Mutating a nanobody against phosphoribosyl-AMP cyclohydrolase

The starting design was a 122-residue nanobody with no reliably predicted position on its target, phosphoribosyl-AMP cyclohydrolase from a Gammaproteobacteria bacterium. All the structures and binding outcomes here were computed, not measured.

Target sequence: MLSYLDQINWNTDGLAPVVTQDASSGRVLMQAWINKDALRAAIREKRAIYWSRSRSKLWRKGEESGNVQNLVSVYLDCDNDALCYQVEQAGGAACHTGRESCFFQRLDNESWVTEDLELEIRQPYNAKLKSSNF

Starting nanobody: EVQLLESGGGLVQPGGSLRLSCAASGFTYSPPFMSWVRQAPGKGPEWVSGIGTLFETTYYADSVKGRFTISRDNSKNTLYLQMNSLRAEDTAVYYCAKSRRLPLGSLNFDYRGQGTLVTVSS

Residues are numbered sequentially along each chain, without an antibody scheme.

1. Mutating glycine 52 to alanine and glycine 105 to tyrosine raised predicted binding over the start. The nanobody now had a defined pose, with Ala52 in CDR2 grazing target Val72 and Tyr105 in CDR3 lying against target Arg122 and Tyr125. The ring offered packing surface that glycine lacks, though either mutation could have been responsible. Both went into the running best.

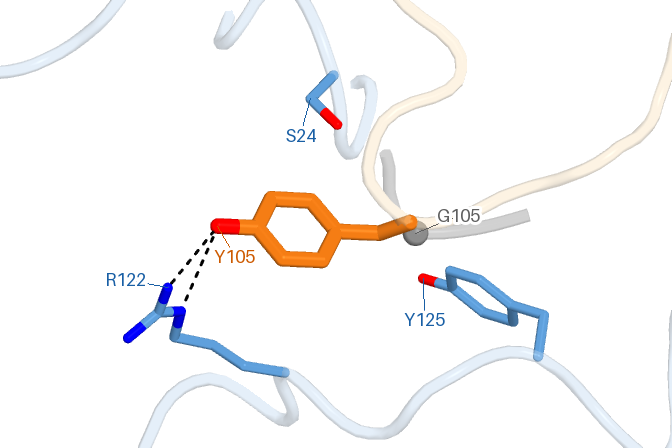
Glycine 105 to tyrosine, with the old binder overlaid on the new pose: old side chain gray, new one orange, and target Ser24, Arg122 and Tyr125 blue. Dashes in these pictures mark polar contacts in a single prediction; the text follows the consensus of the predictions, so the two can differ.

2. Threonine 53 to valine with tyrosine 105 to arginine was worth a look, because it hardly moved predicted binding. Neither residue at CDR2 position 53 held a contact. Arg105 still lay against target Tyr125 but exchanged target Arg122 for Ser24, so its long side chain may have stood in for the ring. The pair was not kept.

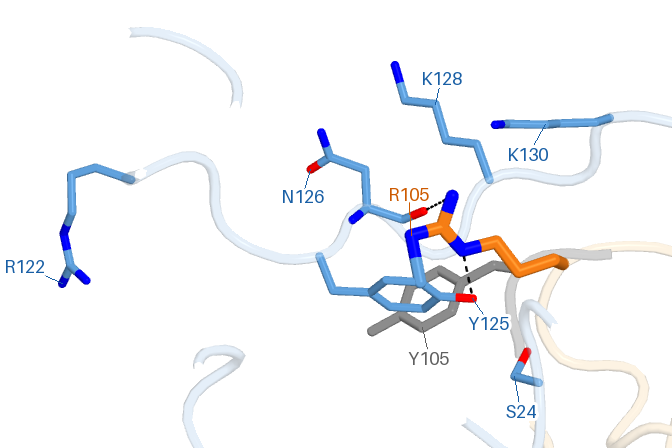
Tyrosine 105 to arginine, near target Ser24, Arg122 and Tyr125.

3. Leucine 104 to threonine, placed in the running best, left modelled binding about where it was. This CDR3 residue went from brushing target Ser24 to hydrogen bonding with it. The new bond brought no clear benefit, and leucine stayed.

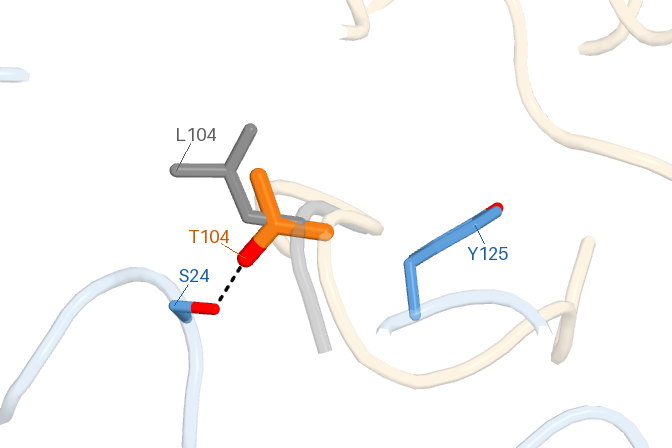
Leucine 104 to threonine, beside target Ser24 and Tyr125.

4. Here alanine 52 to serine with leucine 107 to arginine sharply lowered predicted binding, and both were dropped. Leu107 in CDR3 had rested against target Leu129 and Ser132, while Ala52 had only skimmed target Val72. The variant had no dependable pose. Putting a charge into a leucine-to-leucine contact was a plausible cause, but the serine could not be excluded.

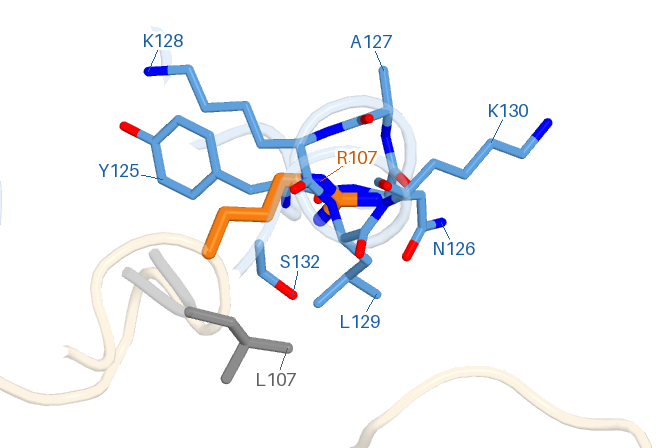
Leucine 107 to arginine, overlaid on the earlier pose near target Tyr125, Leu129 and Ser132.

5. Phenylalanine 55 to glycine deserved a look, because it severely impaired computed binding. The CDR2 ring had covered target Ile43, Lys46 and Leu71, and without it the nanobody could not be placed with confidence. Those aliphatic side chains, including the lysine's stem, probably needed a bulky nonpolar partner, and glycine may also have loosened the loop. Phe55 stayed.

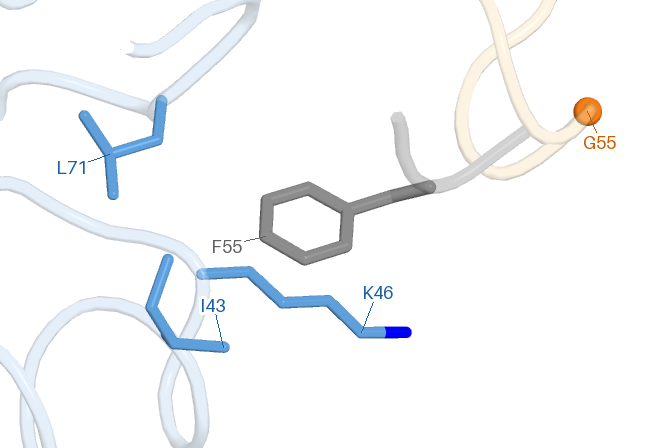
Phenylalanine 55 to glycine, overlaid on the earlier pose with target Ile43, Lys46 and Leu71.

6. Phenylalanine 109 to leucine, put into CDR3, left predicted binding essentially unchanged. Leucine still packed against target Phe134, but the backbone hydrogen bond to target Asn133 disappeared. The pose shifted, letting nanobody Gln39 touch that asparagine and hydrogen bond to the backbone of target Ser132 and Phe134. These gains may have offset the loss. The mutation was not kept.

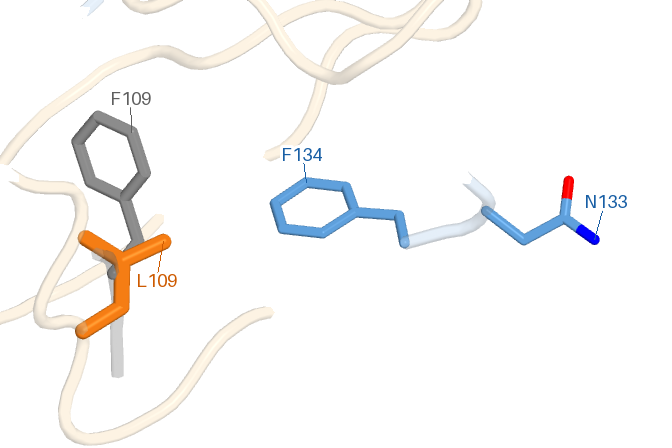
Phenylalanine 109 to leucine, beside target Asn133 and Phe134.

7. In this step, arginine 101 to leucine with leucine 104 to threonine raised modelled binding. CDR3 position 101 gave up a hydrogen bond to the backbone of target Ser25 and now packed against target Ala23 as well as Gly26. Thr104 hydrogen bonded to target Ser24, touched target Pro124 and paired backbones with target Tyr125, while nanobody Phe33 lost contact with target Val72. Since the threonine alone had been neutral, Leu101 probably supplied the gain or enabled the threonine to contribute. Both were carried forward.

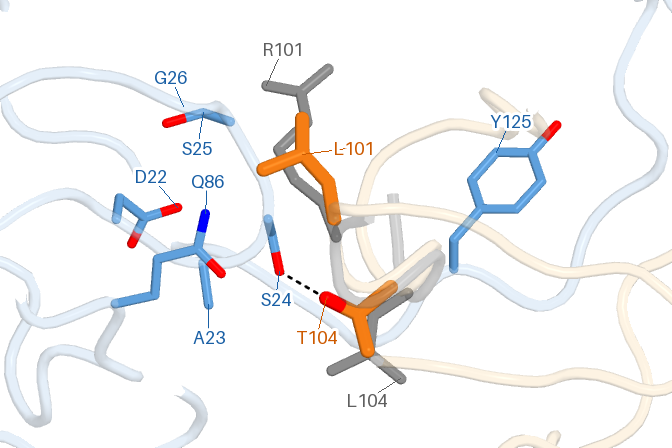
Arginine 101 to leucine and leucine 104 to threonine, with target Asp22 through Gly26, Gln86 and Tyr125.

8. Methionine 34 to glutamate was worth a look, because it improved predicted binding. Neither side chain at this CDR1 position steadily touched the target, so direct contacts did not explain the result. The effect may have been indirect: nanobody Phe33 regained target Val72, and the backbone of nanobody Arg100 hydrogen bonded to target Gln86. Glu34 was kept.

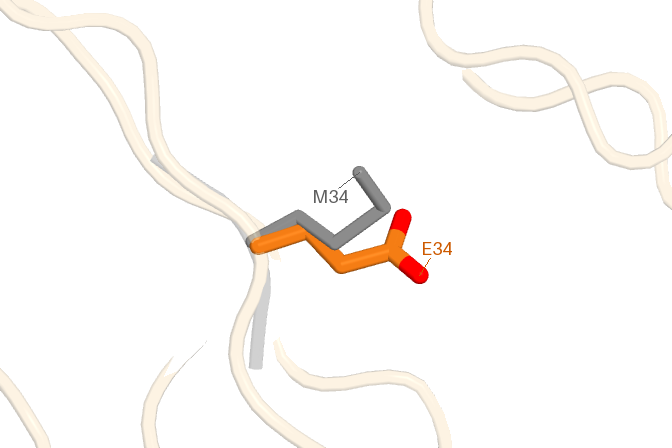
Methionine 34 to glutamate, with no target residue near enough to draw.

9. Serine 106 to leucine, placed in the running best, shifted computed binding unfavorably. The CDR3 serine had lightly touched target Leu129 and Ser131, whereas leucine found no lasting partner. A small polar residue seemed better suited to this edge of the interface, and serine stayed.

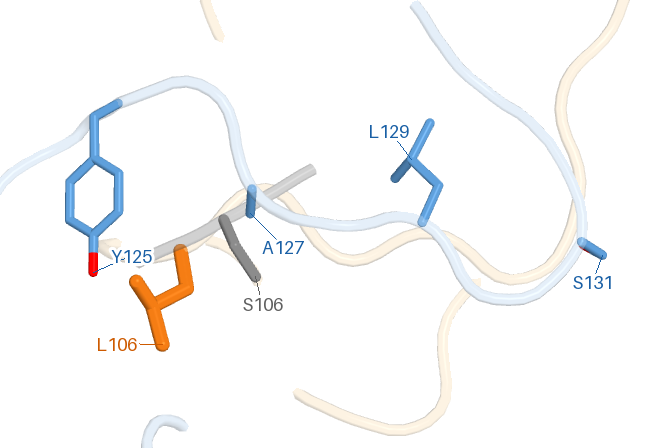
Serine 106 to leucine, near target Tyr125, Ala127, Leu129 and Ser131.

10. Here leucine 102 to isoleucine kept predicted binding roughly steady. This CDR3 residue retained its backbone pairing with target Ala23 and its packing against target Ala23 and Glu88, and added target Val72. Elsewhere, nanobody Phe33, Arg100 and Leu107 lost their contacts with target Val72, Gln86 and Leu129, respectively. The trade apparently evened out, and leucine remained.

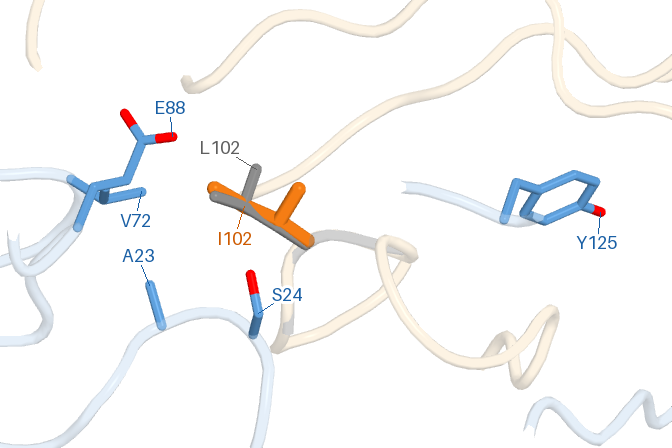
Leucine 102 to isoleucine, near target Ala23, Val72 and Glu88.

11. Threonine 53 to valine, this time alone, merited a look because it improved modelled binding. Position 53 still held no contact, although nanobody Phe33 gained one with target Ser73. Replacing a hydroxyl with a methyl may have adjusted how the loops packed. Step 2 had involved another background and a second mutation, either of which could have masked a benefit. Val53 joined the running best.

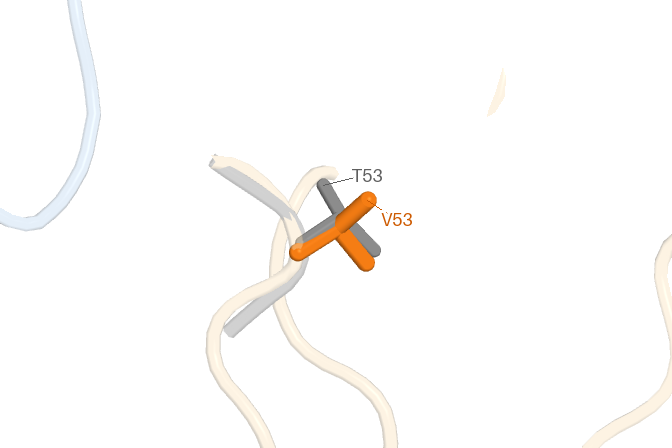
Threonine 53 to valine, with no target residue within drawing range.

12. Proline 32 to lysine, put into CDR1, shifted predicted binding far downward. Proline had sat against Ser73 on a target strand, and with lysine no reliable pose emerged. The loop may have needed proline's rigidity, or the site may have had no room for a long charged chain. Pro32 stayed.

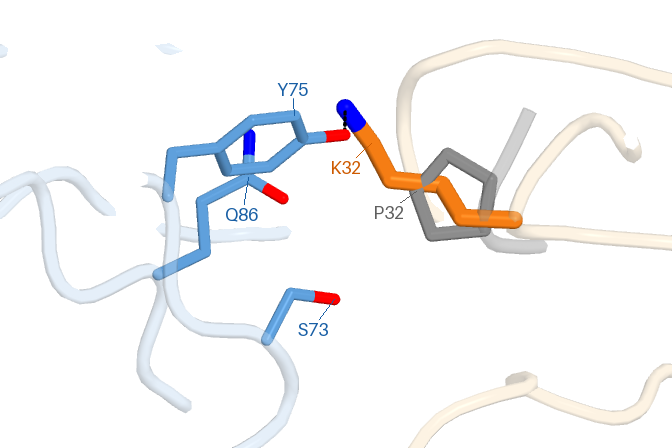
Proline 32 to lysine, beside target Ser73, Tyr75 and Gln86.

13. Here threonine 104 to leucine with asparagine 108 to aspartate, both in CDR3, lowered computed binding. Leu104 packed against target Ser24 and Pro124 but lost the hydrogen bonds to target Ser24 and Tyr125. Asp108 lost asparagine's faint contacts with target Ser131, Ser132 and Asn133. Nanobody Leu101 and Leu107 also parted from target Ala23 and Tyr125, respectively. The missing hydrogen bonds may have mattered, as may the added charge. Neither mutation was kept.

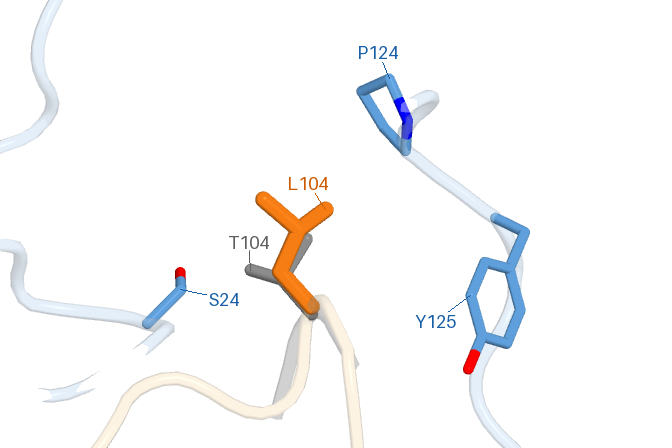
Threonine 104 to leucine, with target Ser24, Pro124 and Tyr125.

14. Leucine 101 to glycine with leucine 107 to isoleucine was worth a look, because it greatly impaired predicted binding. Leu101 had covered target Ala23 and Gly26, and Leu107 target Tyr125 and Leu129. The variant had no convincing pose and was discarded. Lost packing and extra flexibility at 101 could have explained this, but altered branching at 107 was never tested separately.

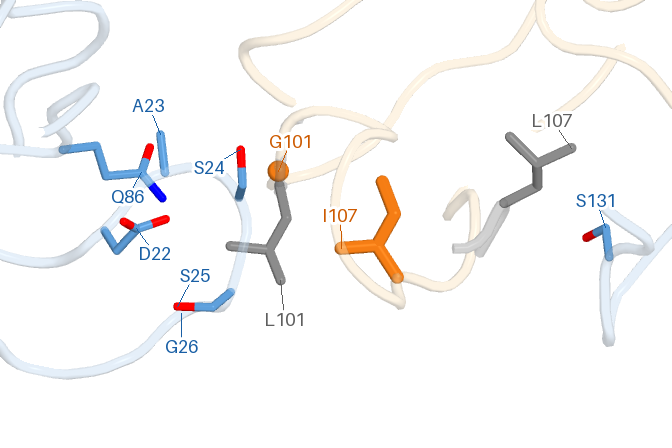
Leucine 101 to glycine and leucine 107 to isoleucine, overlaid on the earlier pose with target Asp22 through Gly26, Gln86 and Ser131.

15. Leucine 101 to aspartate, placed in the running best, shifted modelled binding steeply downward. The pose that had set leucine against target Ala23 and Gly26 was no longer reliably predicted. A carboxylate was probably costly to bury there and may have been repelled by nearby target Asp22. Leucine stayed.

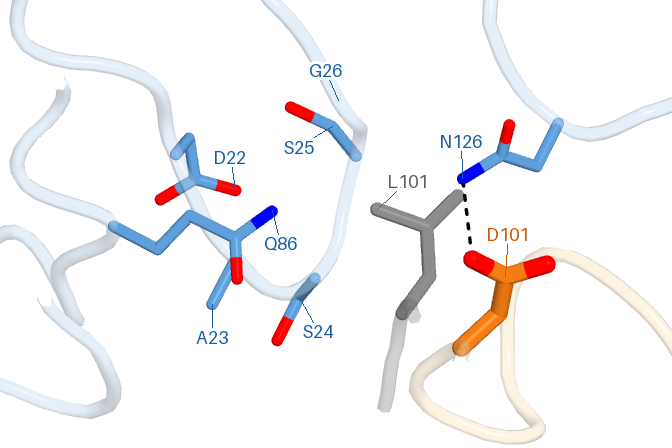
Leucine 101 to aspartate, near target Asp22, Ala23, Gly26 and Gln86.

The best design overall came from step 11 and differed from the start by Glu34, Ala52, Val53, Leu101, Thr104 and Tyr105. It was predicted to bind far better than the starting nanobody, although confidence in its interface was only moderate.

Final nanobody: EVQLLESGGGLVQPGGSLRLSCAASGFTYSPPFESWVRQAPGKGPEWVSGIAVLFETTYYADSVKGRFTISRDNSKNTLYLQMNSLRAEDTAVYYCAKSRLLPTYSLNFDYRGQGTLVTVSS

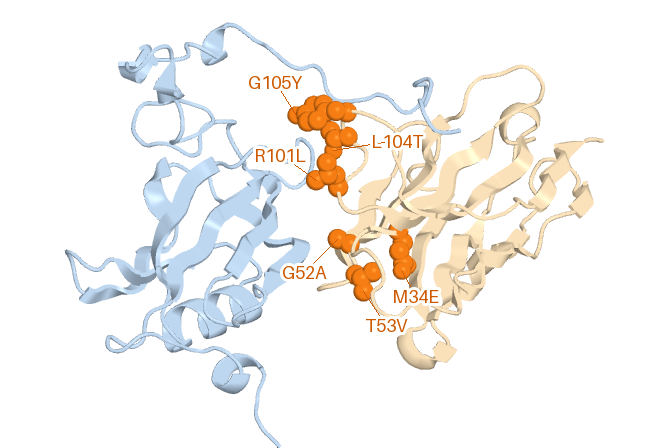
The final complex, with the target pale blue, the nanobody pale orange and its mutated side chains as orange spheres.

The predictions favored a CDR3 that bridged the target's Ala23 to Gly26 loop and its C-terminal stretch. That meant nonpolar side chains at nanobody positions 101, 102 and 107, a hydrogen-bonding threonine at 104 alongside Leu101, a large residue such as tyrosine at 105, and a small serine at 106. Phenylalanine or leucine at 109 served against target Phe134, which in the final model also met framework Val37, Pro45, Tyr95 and Arg112.

Elsewhere, the favored design set nanobody Pro32, Phe33 and Leu54 along the target strand around Val72 and Ser73, placed a bulky Phe55 over target Ile43, Lys46 and Leu71, and hydrogen bonded nanobody Tyr59 to target Glu88. Nanobody Glu34 and Val53 helped without steady contacts of their own. The predictions argued against glycine at 55, lysine at 32, aspartate at 101 and leucine at 106. Glycine at 101 and replacements for Leu107 also looked risky, though those were tested only in pairs.